# Mutating a minibinder against a DUF5615 domain-containing protein

The target is a DUF5615 domain-containing protein from Actinomycetes.

Target sequence: MTSRLLLDEHCGESIAAALRERGHDVVAVVADPELRGAPDADVFRAAAESGRRIVTENIKDFRPLLMEAAATGTPLAALLLAPPRRFPRGRGDRVAAIVAALNEWLAADDVTDRPVEDWLV

Starting binder: SEQKRENAIIEEKLKRIFVKLIDIHRALKLTTDELERQGRLGLALRVAGVKDFVQEIRALLKPVIDEEAQ

Co-folded model of the target and the binder:
Amino acid sequence: MTSRLLLDEHCGESIAAALRERGHDVVAVVADPELRGAPDADVFRAAAESGRRIVTENIKDFRPLLMEAAATGTPLAALLLAPPRRFPRGRGDRVAAIVAALNEWLAADDVTDRPVEDWLV
Amino acid sequence: SEQKRENAIIEEKLKRIFVKLIDIHRALKLTTDELERQGRLGLALRVAGVKDFVQEIRALLKPVIDEEAQ
């Protein structure tokens, strides 16, 4: 079983498309009419309901939602941090770097071995 | 202040512990489900009991974290 991803608004459709070309199941929030511009709570719920891990640059946006879902016993979405320090905006190679890191993370896929909060190295 | 800095460190550690308990609960749930699939119902009940215990611990911890965040 491989992880399925939902990219938050800071990781654009070009990243999702490149990963799909490599056979991964990846959706970008910015390319989904229902999720584009939606509050973080709606993004989190959609990811939880579809069994997707959220890729985000800011774990603080989603950690409270994760903790609340766990506390109330509702479906939760796991998180994967793409640190802005590791992938600075404005660099011409940012898209390629994120694609490479996510591809490597996905290649090591074992859903039972992945922490609910993980980060790209 | 020094007390405020120390409280922030404690709060962060409590959140990290809570997240680890999420991982433990998920692992116990997956194990319970697999044992049920195999027909090992006695073992599945034992593991489910531990899973429920972890949920009780999270329920005790969450209000403490919420109070520290204020």

Every structure and every effect on binding described here is a computed prediction, with nothing measured.

## 1. Ile22Thr and Arg26Trp

With Ile22Thr and Arg26Trp, would the binder hold the target more firmly?

No, its predicted hold is far weaker. In the starting design, Ile22 nestles against the target's Leu66, Ala70 and Val116, and Arg26 also touches Val116. The mutant cannot be placed reliably. A polar threonine on this greasy patch or a bulky tryptophan beside it could be responsible.

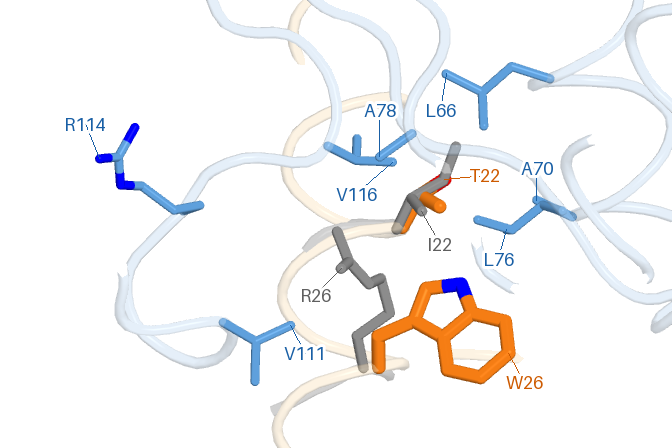
Ile22Thr and Arg26Trp are overlaid on the earlier pose near the target's Leu66, Ala70 and Val116, with old side chains gray, new ones orange and target residues blue. Only one of the repeated predictions is pictured each time, with dashes for its possible hydrogen bonds; the text counts only contacts that most of the models share.

## 2. Asp23Lys

How is binding affected by Asp23Lys?

Very negatively, in the prediction. The binder's Asp23 lies against the target's Pro115 and Val116 and hydrogen-bonds to the Val116 backbone. Lysine's side chain cannot accept a hydrogen bond, which may explain why no dependable complex emerges.

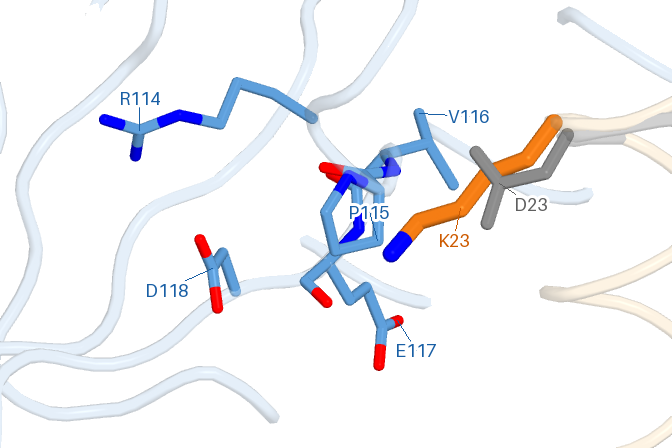
Asp23Lys is overlaid on the earlier pose beside the target's Pro115 and Val116.

## 3. Phe18Trp

Could you tell me whether Phe18Trp improves affinity?

No, predicted affinity drops sharply. The binder's Phe18 rests on the target's Met67, a favorable pairing of aromatic ring and sulfur-containing chain. The mutant's placement is uncertain, but tryptophan may be too large here.

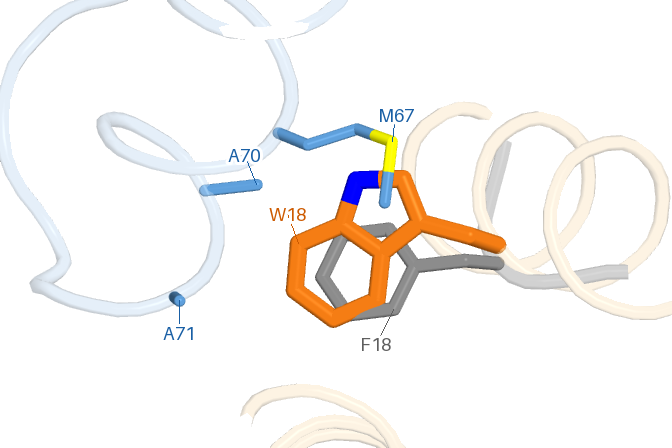
Phe18Trp is overlaid on the earlier pose near the target's Met67, Ala70 and Ala71.

## 4. Phe18Leu

Does Phe18Leu make the binder less effective?

Yes, it is expected to be far less effective. Leucine keeps the side chain facing the target's Met67 hydrophobic, yet no convincing arrangement results. Since tryptophan also fares badly, phenylalanine's size and shape probably matter.

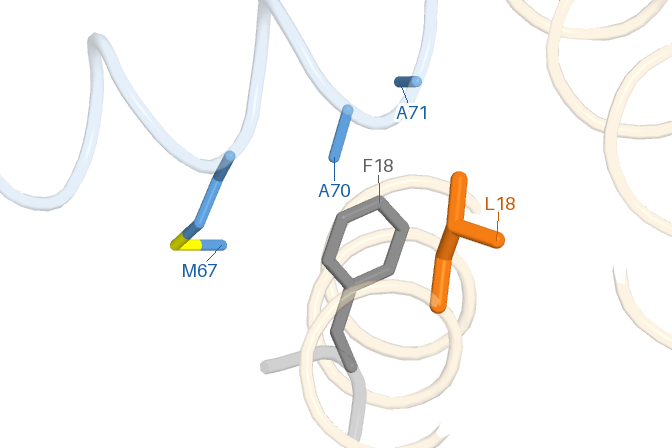
Phe18Leu is shown with the target's Met67, Ala70 and Ala71.

## 5. Glu12Tyr and Ile65Phe

Are Glu12Tyr and Ile65Phe bad news for binding?

Yes, modelled binding weakens. The binder's Glu12 forms a salt bridge with the target's Arg63, while Ile65, on the second helix, touches the target's Met67. The mutations remove a charge and add bulk, but the new contacts are uncertain and neither change can be singled out.

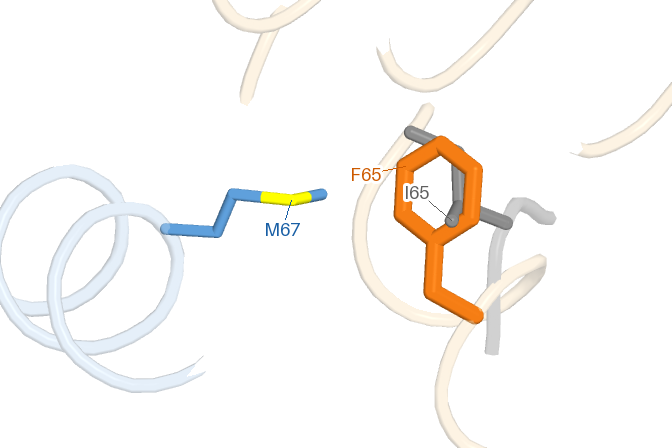
Ile65Phe is shown beside the target's Met67.

## 6. Lys15Tyr

Would the binder grip the target more firmly with Lys15Tyr?

Yes, far more firmly, according to the prediction. Lys15 leans on the target's Met67. Tyrosine keeps that contact, extends to the target's Arg63 and Glu117, and hydrogen-bonds to Glu117. A broad ring with a polar tip appears to suit this partly greasy, partly charged surface.

Elsewhere, the binder's Gln55 gains hydrogen bonds to the target backbone at Ala70 and Ala71, while its Val19 eases away from Glu117. This mutant becomes the working design.

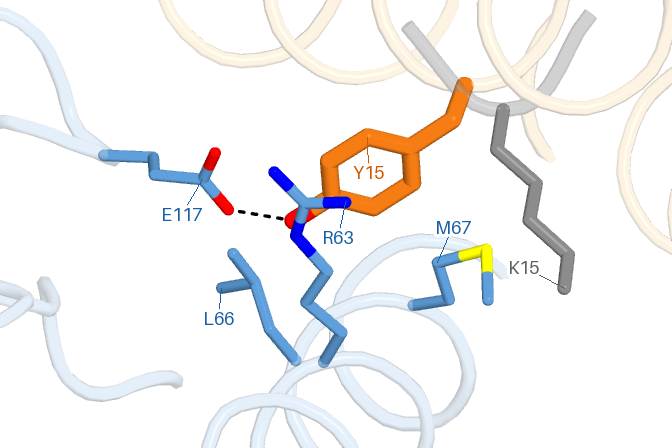
Lys15Tyr is shown among the target's Arg63, Met67 and Glu117.

## 7. Leu30Arg and Arg58Leu

What do Leu30Arg and Arg58Leu do to binding?

They improve predicted binding. Leu30 has no lasting contact, whereas the longer arginine reaches the target's Thr112 and hydrogen-bonds to its backbone. Arg58 touches the target's Ala70 and bonds to its backbone, but leucine only grazes Ala70 and Ala71.

The binder's Arg26 also settles against the target's Val116, and Phe18 loses contact with Ala71. Which mutation supplies the gain is unclear, and both enter the working design.

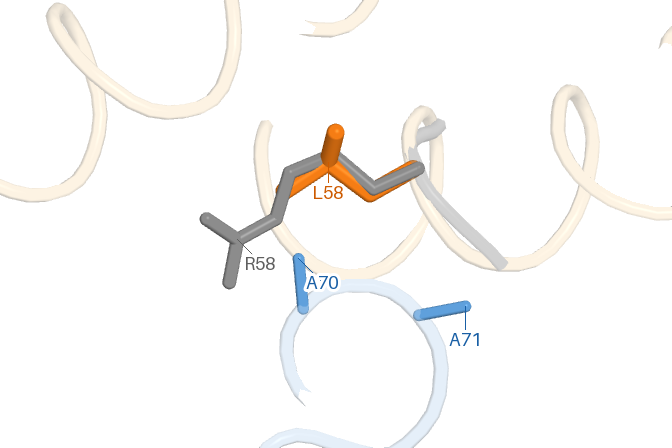
Arg58Leu is shown next to the target's Ala70 and Ala71.

## 8. Arg16Val and Val19Asn

Do Arg16Val and Val19Asn raise affinity?

No, computed affinity falls steeply. Position 16 has no steady contact before or after. Val19 only brushes the target's Val116 and Glu117, while asparagine presses on the former and hydrogen-bonds to the latter. However, the binder's Glu12 and Arg30 lose their target partners, Arg63 and Thr112. A new hydrogen bond does not guarantee a better interface.

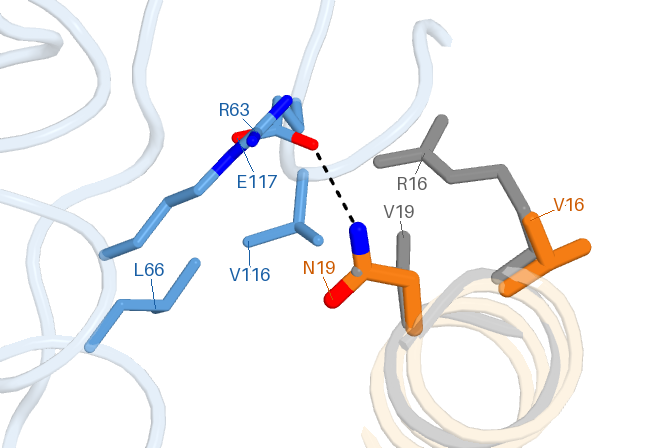
Arg16Val and Val19Asn are shown with the target's Arg63, Val116 and Glu117.

## 9. Ile22Glu and Lys62Tyr

Is the binder less effective with Ile22Glu and Lys62Tyr?

Yes, much less so in the prediction. Glutamate brings a charge to Ile22's hydrophobic site. The binder's Lys62 lies along the target's Met67 and Ala71 and forms a salt bridge with the target's Glu68, which tyrosine cannot reproduce. Either mutation could explain why the mutant finds no reliable position.

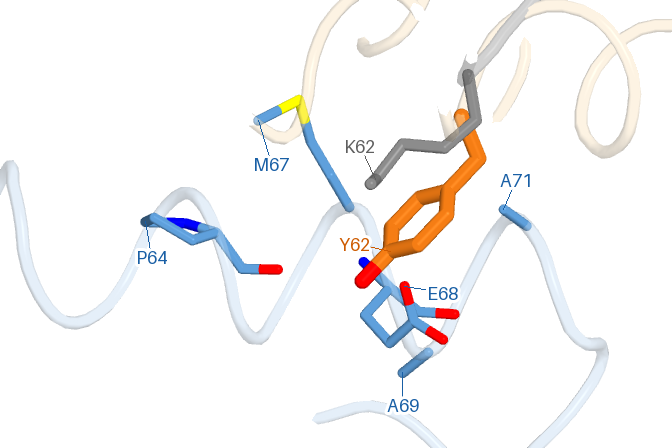
Lys62Tyr is overlaid on the earlier pose near the target's Met67, Glu68 and Ala71.

## 10. Ile22Glu and Arg30His

May I ask whether Ile22Glu with Arg30His spells trouble?

It does, with a large predicted loss. The new contacts are unresolved, though histidine may fall short of the target's Thr112, which Arg30 reaches. Both mutants carrying Glu22 fare badly, suggesting a cost for burying its charge, although neither tests it alone.

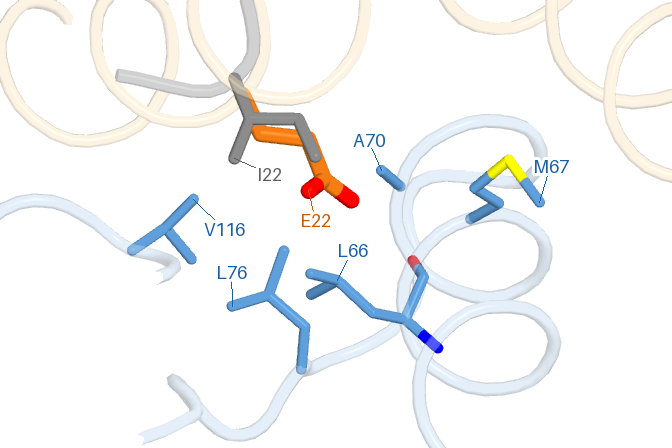
Ile22Glu is overlaid on the earlier pose by the target's Leu66, Ala70 and Val116.

## 11. Tyr15Gln and Phe18Lys

Given Tyr15Gln and Phe18Lys, would the binder hold on more tightly?

No, its modelled grip is far looser. Gln15 merely skims the target's Arg63 and Met67 and lacks tyrosine's bond to Glu117. Lys18 keeps phenylalanine's contact with the target's Met67 but not with Ala70, which the binder's Leu58 now touches.

The binder also loses Glu12's salt bridge and the packing of Arg30 on Thr112 and Lys62 on Met67. The aromatic rings may together help seat the wider interface.

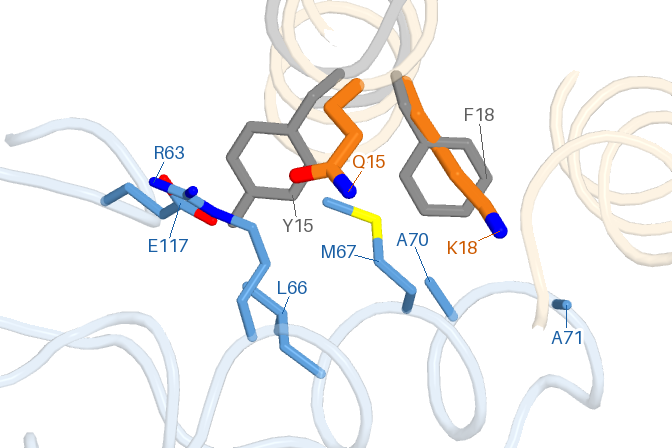
Tyr15Gln and Phe18Lys are shown with the target's Arg63, Met67, Ala70 and Glu117.

## 12. Ile22Met

How does binding respond to Ile22Met?

Negatively, by the prediction. Methionine meets the same target residues as isoleucine, namely Leu66, Ala70 and Val116, so the contacts do not explain the decline. Its more flexible chain may cost more to hold still.

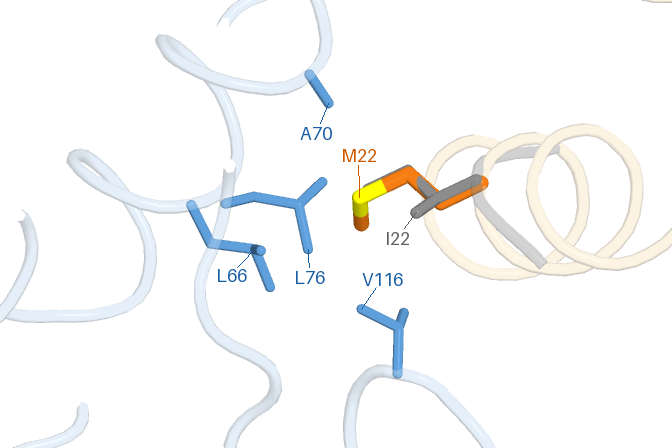
Ile22Met is shown against the target's Leu66, Ala70 and Val116.

## 13. Tyr15His and Gln55Leu

Does affinity improve with Tyr15His and Gln55Leu?

No, it is predicted to drop. Histidine retains tyrosine's partners and adds a hydrogen bond to the target's Arg63, and the binder's Val19 regains its packing on Glu117. Leu55 touches the target's Gly73 but gives up glutamine's backbone bonds to Ala70 and Ala71. That loss, or the smaller ring at position 15, may be the cause.

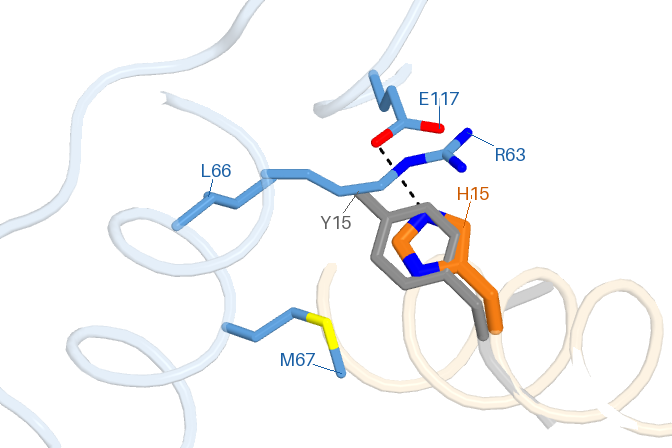
Tyr15His is shown among the target's Arg63, Met67 and Glu117.

## 14. Glu12Lys and Arg30Gly

Do Glu12Lys and Arg30Gly render the binder less effective?

No, it is predicted to be about equally effective. The salt bridge to the target's Arg63 and the contacts with its Thr112 disappear, with nothing replacing them. These interactions therefore seem dispensable here. The working design stays unchanged.

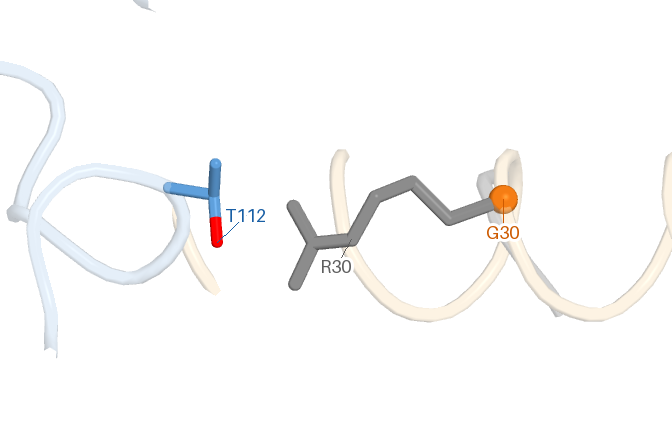
Arg30Gly is shown near the target's Thr112.

## 15. Ile22Val and Leu58Ile

Are Ile22Val and Leu58Ile bad news for the binder?

No, they are neither good nor bad for predicted binding. The shorter valine keeps contact with the target's Val116 but loses Leu66 and Ala70. Ile58 settles onto Ala70, which leucine hardly reaches, so one mutation may offset the other. Neither is carried forward.

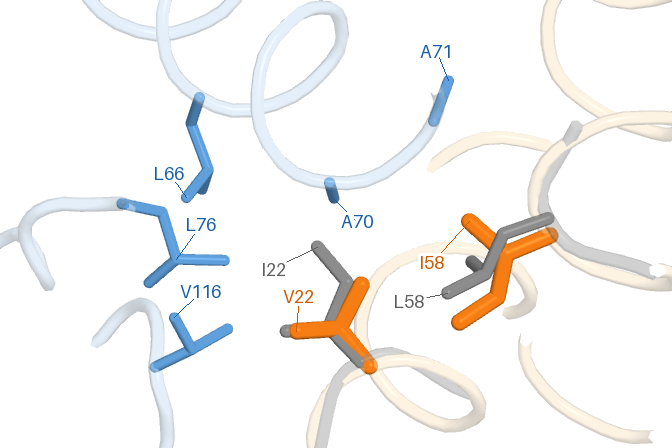
Ile22Val and Leu58Ile are shown with the target's Leu66, Ala70 and Val116.

## 16. Leu45Arg and Glu68Val

Would Leu45Arg and Glu68Val, both on the binder's second helix, give it a firmer hold?

Yes, the predicted hold is firmer. Neither position makes steady contact with the target before or after, so direct contacts offer no explanation. An indirect effect on the helices or on overall charge is possible. Both mutations join the working design.

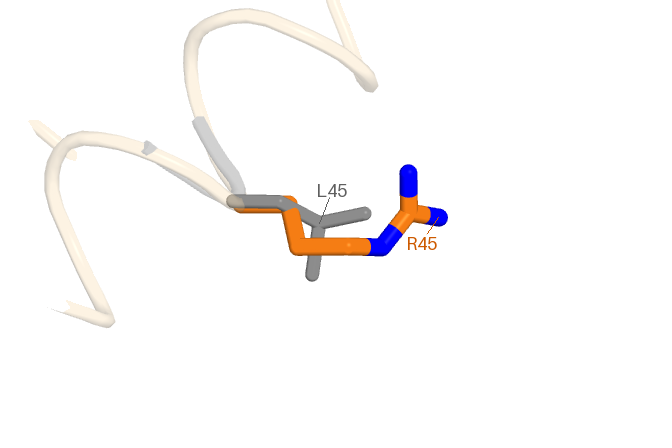
Leu45Arg is shown with no target residue close enough to draw.

## What does this target want from a binder?

The best design overall carries Lys15Tyr, Leu30Arg, Leu45Arg, Arg58Leu and Glu68Val, and is predicted to bind far better than the start.

Final binder: SEQKRENAIIEEKLYRIFVKLIDIHRALKRTTDELERQGRLGLARRVAGVKDFVQEILALLKPVIDEVAQ

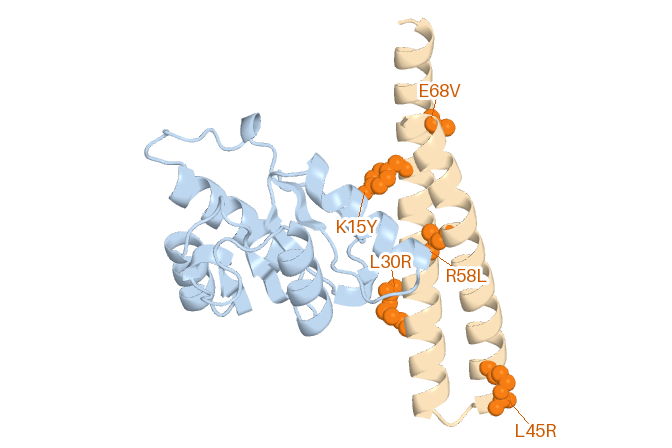
The final complex shows the target in pale blue, the binder in pale orange and side chains that differ from the start as orange spheres.

The predictions favor a binder that surrounds the target's Met67 with Tyr15, Phe18, Lys62 and Ile65. Tyrosine at position 15, which also bonds to the target's Glu117, gives the clearest single gain. Position 18 favors phenylalanine over both tryptophan and leucine.

The target's Leu66, Ala70 and Val116 favor a compact, branched hydrophobic residue at binder position 22. Isoleucine fits, and valine is tolerated alongside Ile58. Nearby, the predictions favor side chains that hydrogen-bond to the target backbone, namely Asp23 and, less certainly, Gln55. The contacts of the binder's Glu12 and Arg30 appear optional, while positions away from the interface can still matter.

The predictions argue against lysine at 23, methionine at 22 and removing the rings at 15 and 18 together. Polar or charged residues at 22 also look unfavorable, though that evidence comes only from paired mutations.